Side-chain edits in a minibinder against an archaeal peptidase A2 domain

A tyrosine on a β-strand stands out in the site considered here, amid strands, loops and an arginine-bearing stretch of helix. The site belongs to a peptidase A2 domain-containing protein from Candidatus Bathyarchaeota archaeon, and an 80-residue minibinder meets it mainly through the binder's helices 1 and 3. All structures and binding outcomes below are computational estimates, and none has been measured.

Target sequence: MKLPCYLDPSFVPPAPSIYAQIESGVLQGRGTAAFLVDTGASVTTIMDRDRDRLGIEWNRLDKTKRPLSGIGGTVDTRIIRDGILLFKTDTGGTVRERLQVHVAKHETARMDRHGRELVLQLPSLLGRDIIERYRLIYDKSKNTVYLER

Starting binder: QKFRKILDNEIAFIEETLFPLLEKSGDNDEELRKRIEKFKKLLEEAQKANLKDEESVRKLEDRFFDFIWKFAQELQAANQ

Co-folded model of the target and the binder:
Amino acid sequence: MKLPCYLDPSFVPPAPSIYAQIESGVLQGRGTAAFLVDTGASVTTIMDRDRDRLGIEWNRLDKTKRPLSGIGGTVDTRIIRDGILLFKTDTGGTVRERLQVHVAKHETARMDRHGRELVLQLPSLLGRDIIERYRLIYDKSKNTVYLER
Amino acid sequence: QKFRKILDNEIAFIEETLFPLLEKSGDNDEELRKRIEKFKKLLEEAQKANLKDEESVRKLEDRFFDFIWKFAQELQAANQ
Repeated sequence: MKLPCYLDPSFVPPAPSIYAQIESGVLQGRGTAAFLVDTGASVTTIMDRDRDRLGIEWNRLDKTKRPLSGIGGTVDTRIIRDGILLFKTDTGGTVRERLQVHVAKHETARMDRHGRELVLQLPSLLGRDIIERYRLIYDKSKNTVYLER
Repeated sequence: QKFRKILDNEIAFIEETLFPLLEKSGDNDEELRKRIEKFKKLLEEAQKANLKDEESVRKLEDRFFDFIWKFAQELQAANQ
């Protein structure tokens, strides 16, 4: 069973990415986001632009016990405890992965316009909390990326 | 309605992020262009829809995700 990924050319060089729907009680429906497949990230994280677009209410989220490492040290994070990511498989089926989804909020009040724009360009991250449930195949010689198990 | 805001945000995501990638990948693919046009019609339908209940919203969300899934398969194929 394979979860199709793609190489997103908006990154230089193109980066492995995957679409997923997100389901939780803090959402008013199912939202879709593109996640950077990031083995450097310990946890799956929804970034500021996706948090805002998905209508995630910051005050409904649980606080973390520690700041996330590997994300800018000035970022605040909270948790969606009842998170579910939905992925389509290569045969059209759906896989549901239950997890605590982290949500980032960068401090932007002291940034200039350029800095605020850069924060809104940060991709949401698919971290090792999901990646380690699969085998990650990333074959640059064939421009191929997918998760399998 | 809160459902309208959620769907309008999903439409904006598709128009701002997905369509540019589709257009780069499918410039010479007539089948892909036809799917893009069908999806644009779906977005127009959703923009005009009277979203009175959760089931109507979920049906549109499912149609969006099915399209996004087909797109992801085509992007993967184009990268090979």

Each trial edits the best design so far and is compared with it. Edited positions always belong to the binder.

Trial 1. The Asp66→Gln + Phe71→Met change seems to do nothing for predicted binding and is not kept. Both positions lie in helix 3, where 71 has no stable target contact with either side chain. Neutral Gln66 gives up a salt bridge to target Lys88, but binder Asp62 switches from target Arg30 to that lysine, which may compensate.

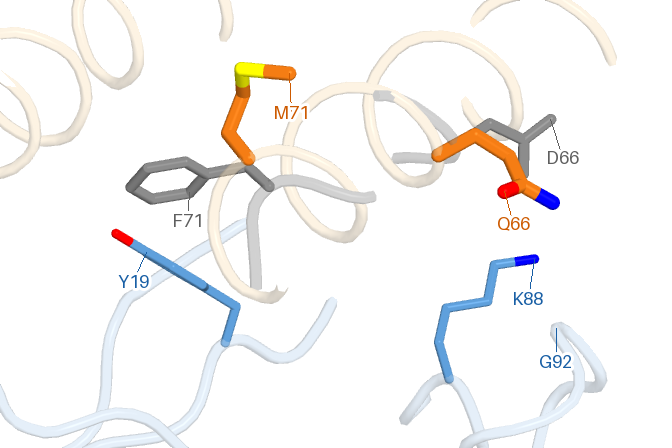
Asp66→Gln + Phe71→Met near target Tyr19, Lys88 and Gly92, with old side chains gray, new ones orange and target residues blue. Each close-up shows one of several predicted models, with close polar atoms joined by dashes; some don't hold up in repeat predictions, and the text doesn't count them.

Trial 2. After Asn9→Ile + Glu10→Asp + Phe65→Ile, predicted affinity is lower, and the edits are dropped. In helix 1, Asn9 originally hydrogen-bonds to the backbone of target Arg53, while Glu10 engages Thr32 and Arg53. In helix 3, Phe65 covers target Ala20, Gln21 and Leu86 through Lys88. The variant cannot be placed reliably, so the responsible edit is unclear.

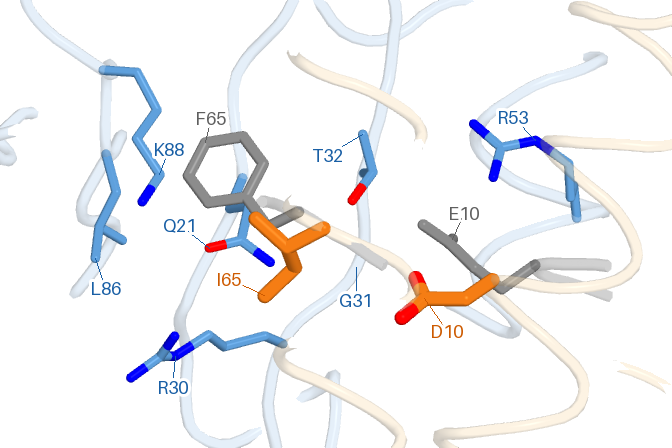
Phe65→Ile and Glu10→Asp with target Gln21, Thr32, Arg53, Leu86 and Lys88.

Trial 3. Computed for Leu21→Ser + Phe71→Tyr: essentially unaltered binding, so the starting design stays. In helix 1, position 21 trades a nonpolar contact with target Pro9 for a hydrogen bond to target Asp8, apparently an even exchange. Position 71 again makes no lasting contact.

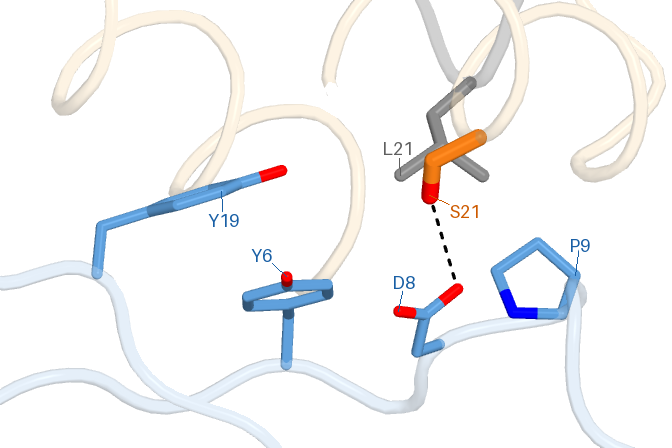
Leu21→Ser with target Tyr6, Asp8, Pro9 and Tyr19.

Trial 4. The Phe13→Lys + Glu61→Ile variant is classified as affinity-reducing in the prediction and is discarded. Phe13, in helix 1, sits among target Tyr19, Ala33 and Arg53, while Glu61, in helix 3, hydrogen-bonds to Gln21 and the Arg30 backbone. The variant has no dependable placement, but replacing a sheltered ring with a positive charge beside an arginine is plausibly costly.

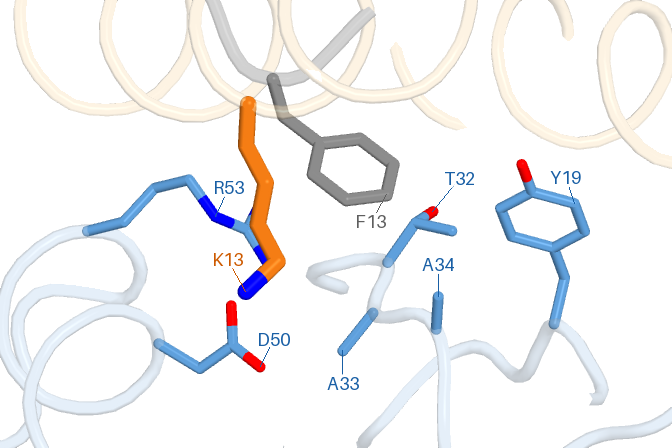
Phe13→Lys, laid onto the earlier design's pose, with target Tyr19, Ala33 and Arg53.

Trial 5. Predicted binding strength for Glu10→Asp + Glu61→Ile seems level with the best design so far, which is retained. The shorter Asp10 keeps a hydrogen bond to the side chain of target Thr32 but loses Thr32's backbone and Arg53. Ile61 only grazes target Gln21. Their joint tolerance shifts suspicion to the other edits of trials 2 and 4, at positions 9, 65 and 13.

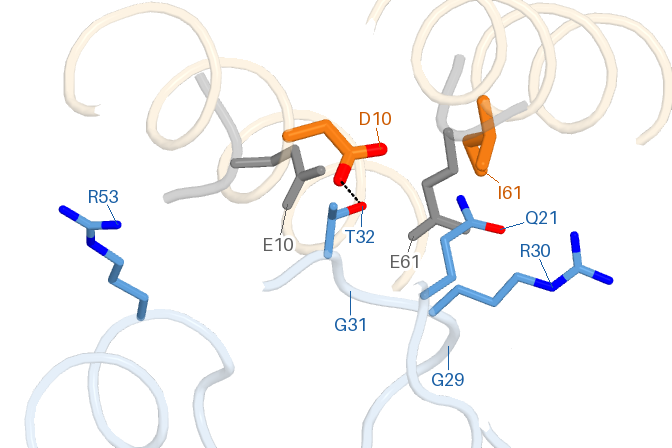
Glu10→Asp + Glu61→Ile with target Gln21, Arg30, Thr32 and Arg53.

Trial 6. All told, the Leu18→Phe + Asp62→Lys variant is expected to bind more weakly, and it is set aside. Leu18, in helix 1, originally rests against target Tyr19, and Asp62, in helix 3, pairs with target Arg30. The new complex is too uncertain to read. Charge reversal near Arg30 and Lys88 is a likely liability, although the bulkier Phe18 could also contribute.

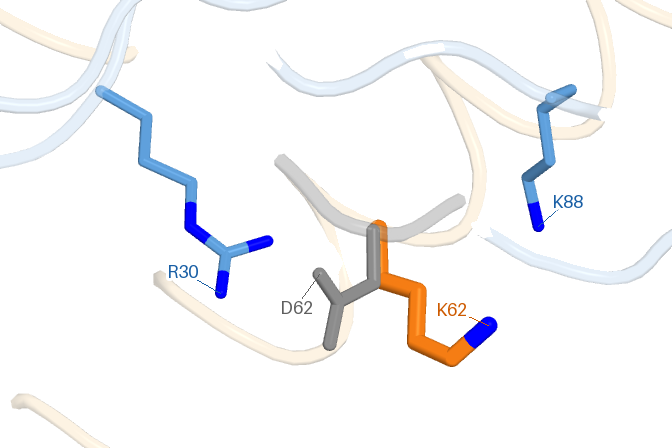
Asp62→Lys with target Arg30 and Lys88.

Trial 7. The Asn9→Arg change seems to help predicted binding and is carried forward. Asparagine bonds to the backbone of target Arg53, whereas arginine bonds to the backbone at Gln28, Arg30 and Leu54 and lies against Leu54. Its long reach and guanidinium donors suit backbone carbonyls, probably tying the binder to both the target's loop and its helix.

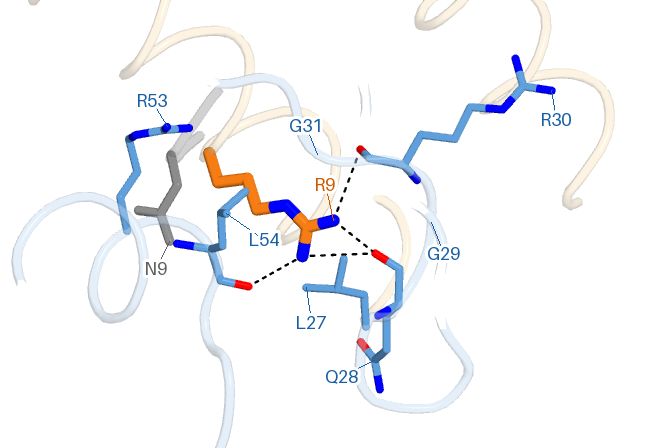
Asn9→Arg with target Gln28, Arg30, Arg53 and Leu54.

Trial 8. After Phe65→Gln + Trp69→Glu, predicted affinity is much lower, and neither edit is kept. These helix 3 rings cover the target's strands around Leu86 and Lys88, with Trp69 also bonding to the Thr89 backbone. No credible complex emerges once both become polar. Lost nonpolar cover is the likely cause, though its division between the two positions is unknown.

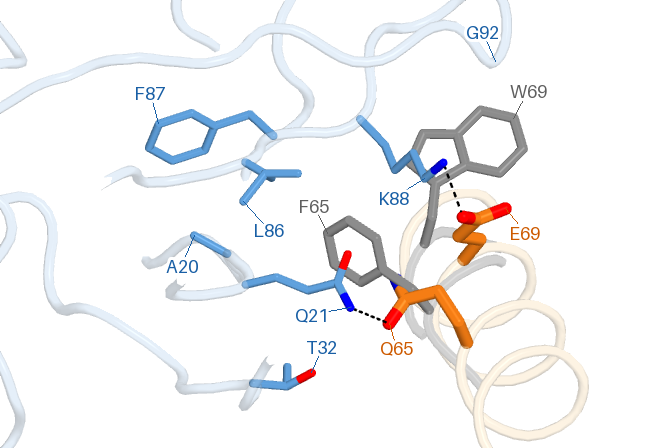
Phe65→Gln + Trp69→Glu with target Ala20, Gln21, Leu86, Lys88 and Gly92.

Trial 9. Computed for Thr17→Gln + Leu18→Lys: tighter binding, and both edits are adopted. Contact with target Tyr19 passes from position 18 to its helix 1 neighbour. Thr17 has no stable contact, but Gln17 lies against the tyrosine and hydrogen-bonds to it, while Lys18 disengages. Serving both the polar and nonpolar character of tyrosine may explain the gain, along with new helix 3 contacts at target Tyr6 and Leu7.

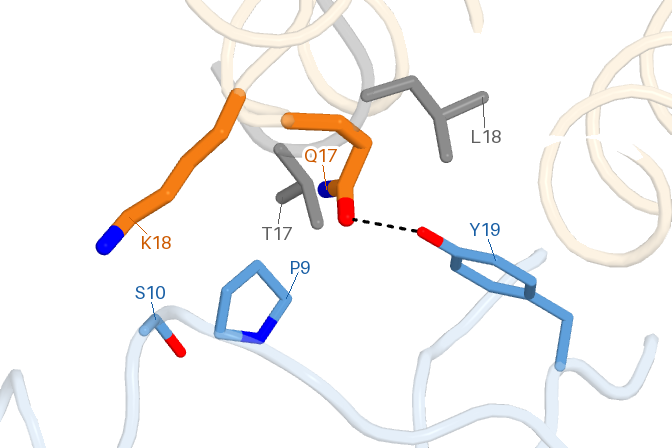
Thr17→Gln + Leu18→Lys with target Pro9, Ser10 and Tyr19.

Trial 10. The prediction classifies Ile6→Phe + Arg33→Lys as affinity-reducing, so the pair is dropped. Ile6, in helix 1, fits against target Gln28 and Gly29. Phe6 meets Arg30 instead, and binder Arg9 exchanges its Gln28 backbone bond for one to Leu27. Position 33, in helix 2, stays clear of the target, suggesting that the ring disturbs the fit at this loop.

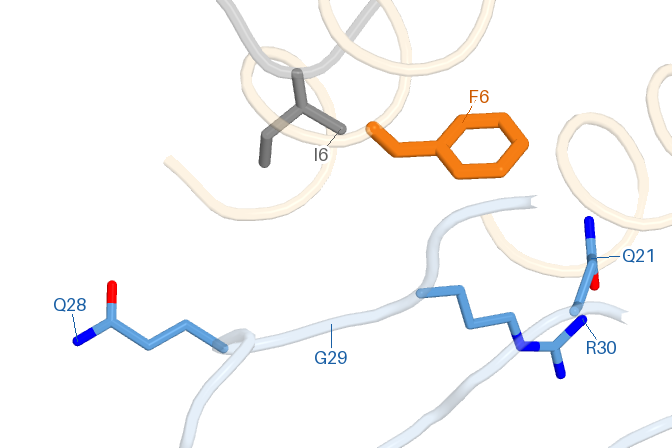
Ile6→Phe with target Gln28, Gly29 and Arg30.

Trial 11. Predicted binding strength for Lys24→His + Trp69→His + Gln76→Thr seems higher than for the best design so far, and all three edits are retained. His69 preserves contact with target Lys88 and adds Pro4. Thr76, late in helix 3, loses some bonding to target Asn143 but keeps the Leu7 backbone bond and adds packing with Leu7. Position 24, in helix 1, remains unengaged. Smaller side chains may seat helix 3 better, but no edit is isolated.

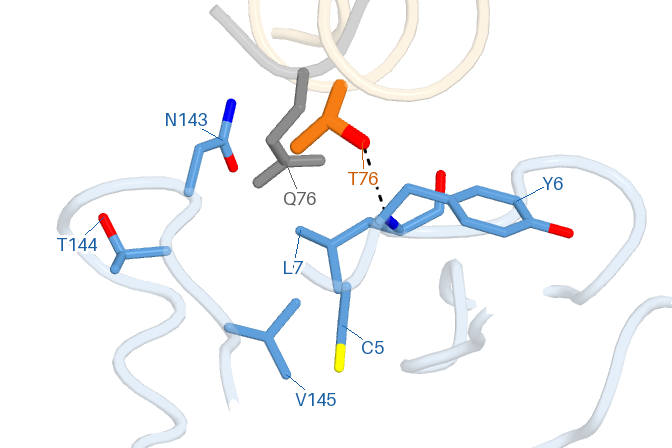
Gln76→Thr with target Tyr6, Leu7 and Asn143.

Trial 12. All told, the Glu61→Ser + Asn79→Met variant is modelled to bind more strongly and becomes the best design so far. In the terminal loop, Asn79 only brushes the target, whereas Met79 lies against Leu7 and Pro9 and bonds through its backbone to Asn143. Ser61 relinquishes target Arg30, while binder Asp62 gains a bond to Gln21. Methionine's flexible nonpolar chain plausibly suits its patch, though the credit may be shared.

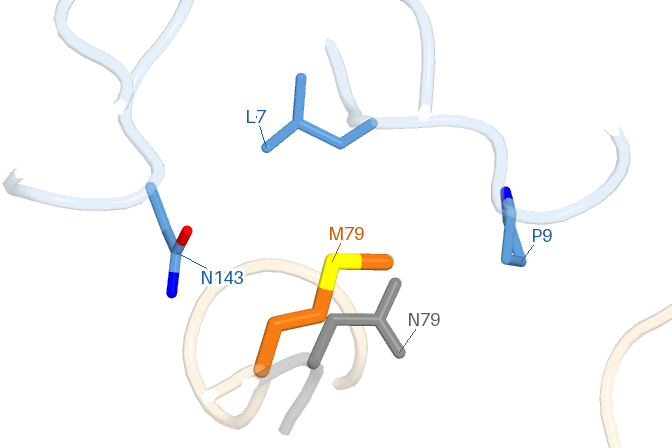
Asn79→Met with target Leu7, Pro9 and Asn143.

Trial 13. The Glu10→Asp + Ile68→Arg + Ala72→Tyr change seems to hurt predicted binding greatly and is discarded. Asp10 loses target Gly31 and the Thr32 backbone. In helix 3, Arg68 stays against target Tyr19 and bonds to Tyr6, while Tyr72 touches Tyr6 but no longer Tyr19. Binder Gln17 loses Tyr19 altogether. Since Asp10 is tolerated in trial 5, crowding around the target's tyrosines is the likelier explanation.

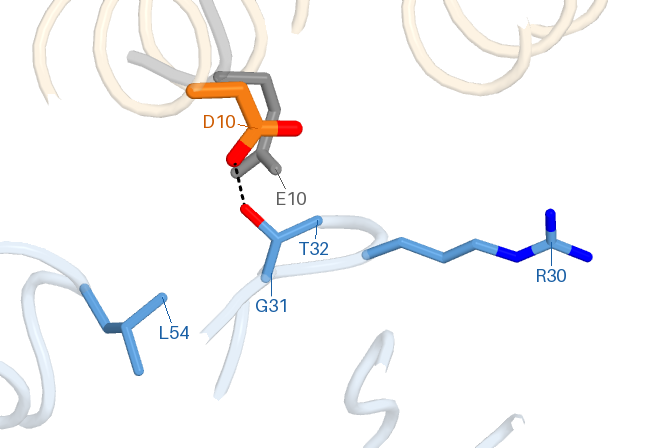
Glu10→Asp with target Arg30, Gly31, Thr32 and Leu54.

Trial 14. After Asp66→Trp + Thr76→Leu, computed affinity is far lower, and the edits are not kept. Trp66 replaces the salt bridge to target Lys88 with packing against Lys88 and Gly92. Leu76, lacking a hydroxyl, loses the Leu7 backbone bond, and binder Met79 lets go of Leu7 and Asn143. Trial 1 tolerates losing that salt bridge, so tryptophan's bulk or the disrupted helix end seems more important.

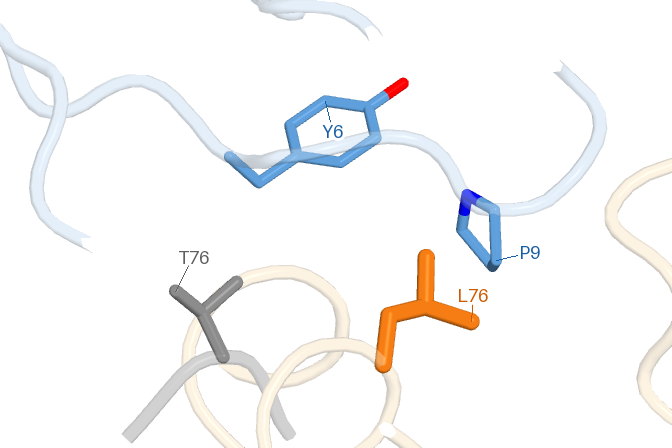
Thr76→Leu with target Tyr6 and Pro9, the old binder laid onto the new pose.

Trial 15. Computed for Leu21→Phe + Leu43→Glu: tighter binding, and both edits go forward. Leu21 by now has no stable contact, but Phe21 reaches target Tyr6 and Pro9, natural partners for an aromatic ring. Binder Pro20 and His24 also settle against the Pro9 loop. Position 43, in helix 2, contacts the target in neither form, so the ring is the probable contributor.

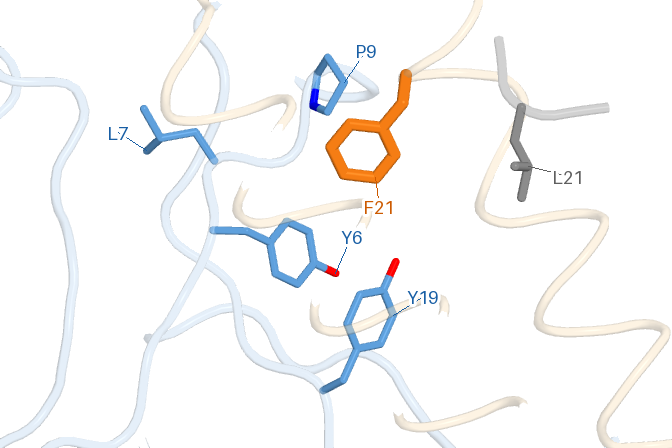
Leu21→Phe with target Tyr6, Leu7, Pro9 and Tyr19, the old binder laid onto the new pose.

Trial 16. Ile6→Phe + Asp8→Arg is classified as affinity-reducing by the calculation and is set aside. Phe6 spreads across target Gln28 through Gly31, yet binder Arg9 loses its bonds to that loop and its contact with Leu54. Position 8, in helix 1, stays unengaged. As in trial 10, the ring appears to unsettle Arg9, so broader contact need not help.

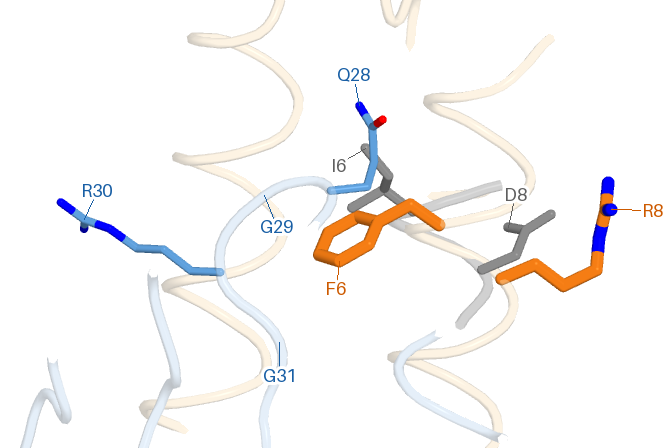
Ile6→Phe + Asp8→Arg with target Gln28, Gly29, Arg30 and Gly31.

Trial 17. Predicted binding strength for Glu10→Asn + Arg58→Leu seems lower than for the best design so far, which stands. Leu58, in helix 3, keeps contact with target Arg30 while removing a like-charge pairing. Asn10, however, retains only the Thr32 backbone bond, and binder Arg9 again loses its loop bonds. These losses may outweigh any electrostatic relief.

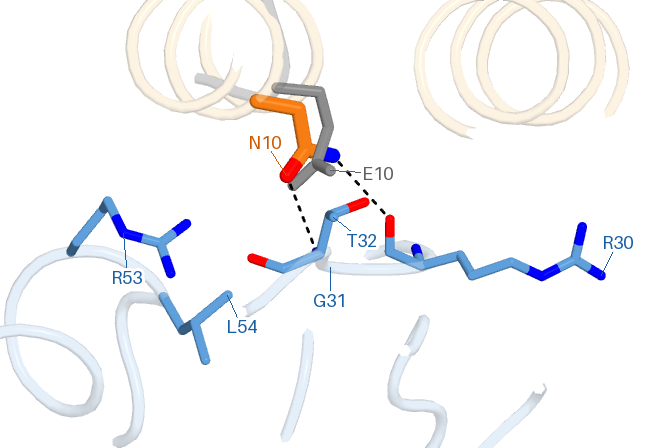
Glu10→Asn with target Arg30, Gly31, Thr32 and Leu54.

Trial 18. All told, the Gln17→Gly + Phe21→His variant is predicted to bind much more weakly and is dropped. Gly17 abandons target Tyr19 and may also loosen helix 1. The more polar His21 loses target Tyr6 and only skims Pro9, while binder Pro20 leaves Pro9 and Ser10. This end of the helix appears to lose much of its hold.

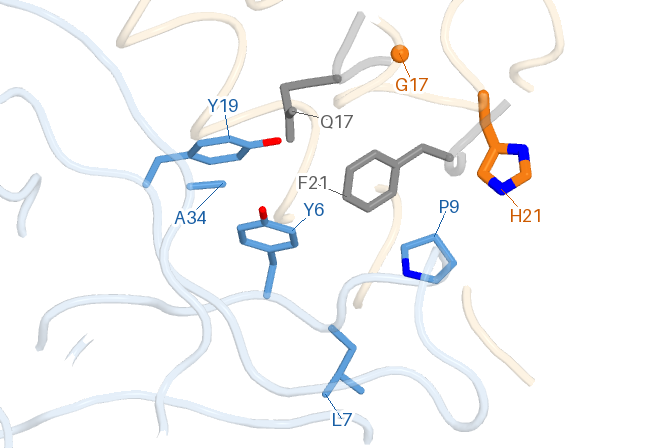
Phe21→His + Gln17→Gly with target Tyr6, Pro9 and Tyr19.

Trial 19. The Glu10→His change seems to hurt predicted binding severely and is not kept. His10 still touches target Gly31 but bonds to the Arg30 backbone instead of Thr32, and binder Arg9 loses its bonds to Gln28 and Arg30. The ring apparently cannot replace a carboxylate at Thr32 and competes with Arg9 for the loop.

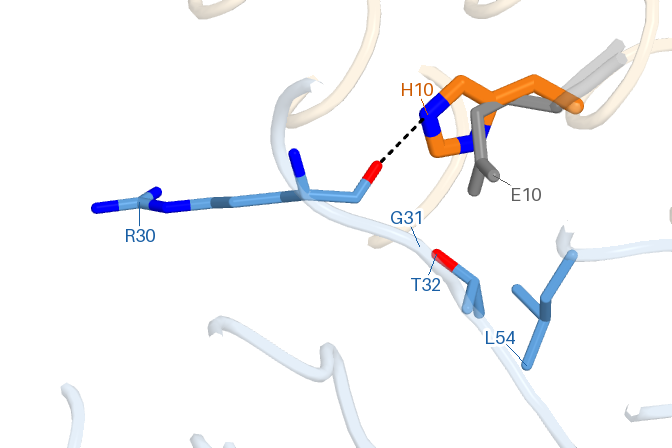
Glu10→His with target Arg30, Gly31, Thr32 and Leu54.

The best design overall is that of trial 15, which also carries the edits of trials 7, 9, 11 and 12. Its modelled interface is confident, and its predicted binding is far stronger than the starting design's.

Final binder: QKFRKILDREIAFIEEQKFPFLEHSGDNDEELRKRIEKFKKLEEEAQKANLKDEESVRKLSDRFFDFIHKFAQELTAAMQ

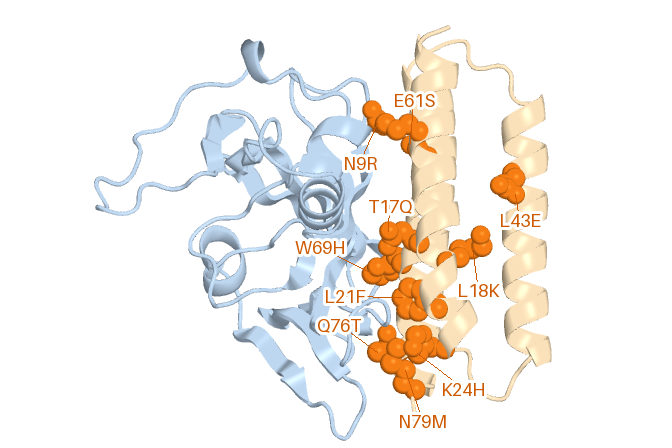
The final complex, with the target pale blue, the binder pale orange and side chains that differ from the start as orange spheres.

On binder helix 1, the predictions favor Arg9 for the backbone of the target's Gln28–Arg30 loop, flanked by a compact Ile6 and a carboxylate at 10 that bonds to Thr32. Further along, they favor Phe13 and Gln17 against target Tyr19, and Phe21 against Tyr6 and Pro9. On helix 3, they favor an acid at 62 near target Arg30, rings at 65 and 69 beside Lys88, and modest side chains at 68 and 72. A small hydrogen-bonding residue at 76 and a nonpolar one at 79 suit target Leu7 and its surroundings. Binder positions 61 and 71 appear permissive.

The predictions disfavor rings at binder positions 6 and 10, lysine at 13 or 62, polar replacement of both 65 and 69, added bulk at 68 and 72 or at 66 and 76, and glycine at 17 with histidine at 21. Only the effects of Asn9→Arg and Glu10→His are isolated, so the other preferences remain inferences from combined edits and modelled contacts.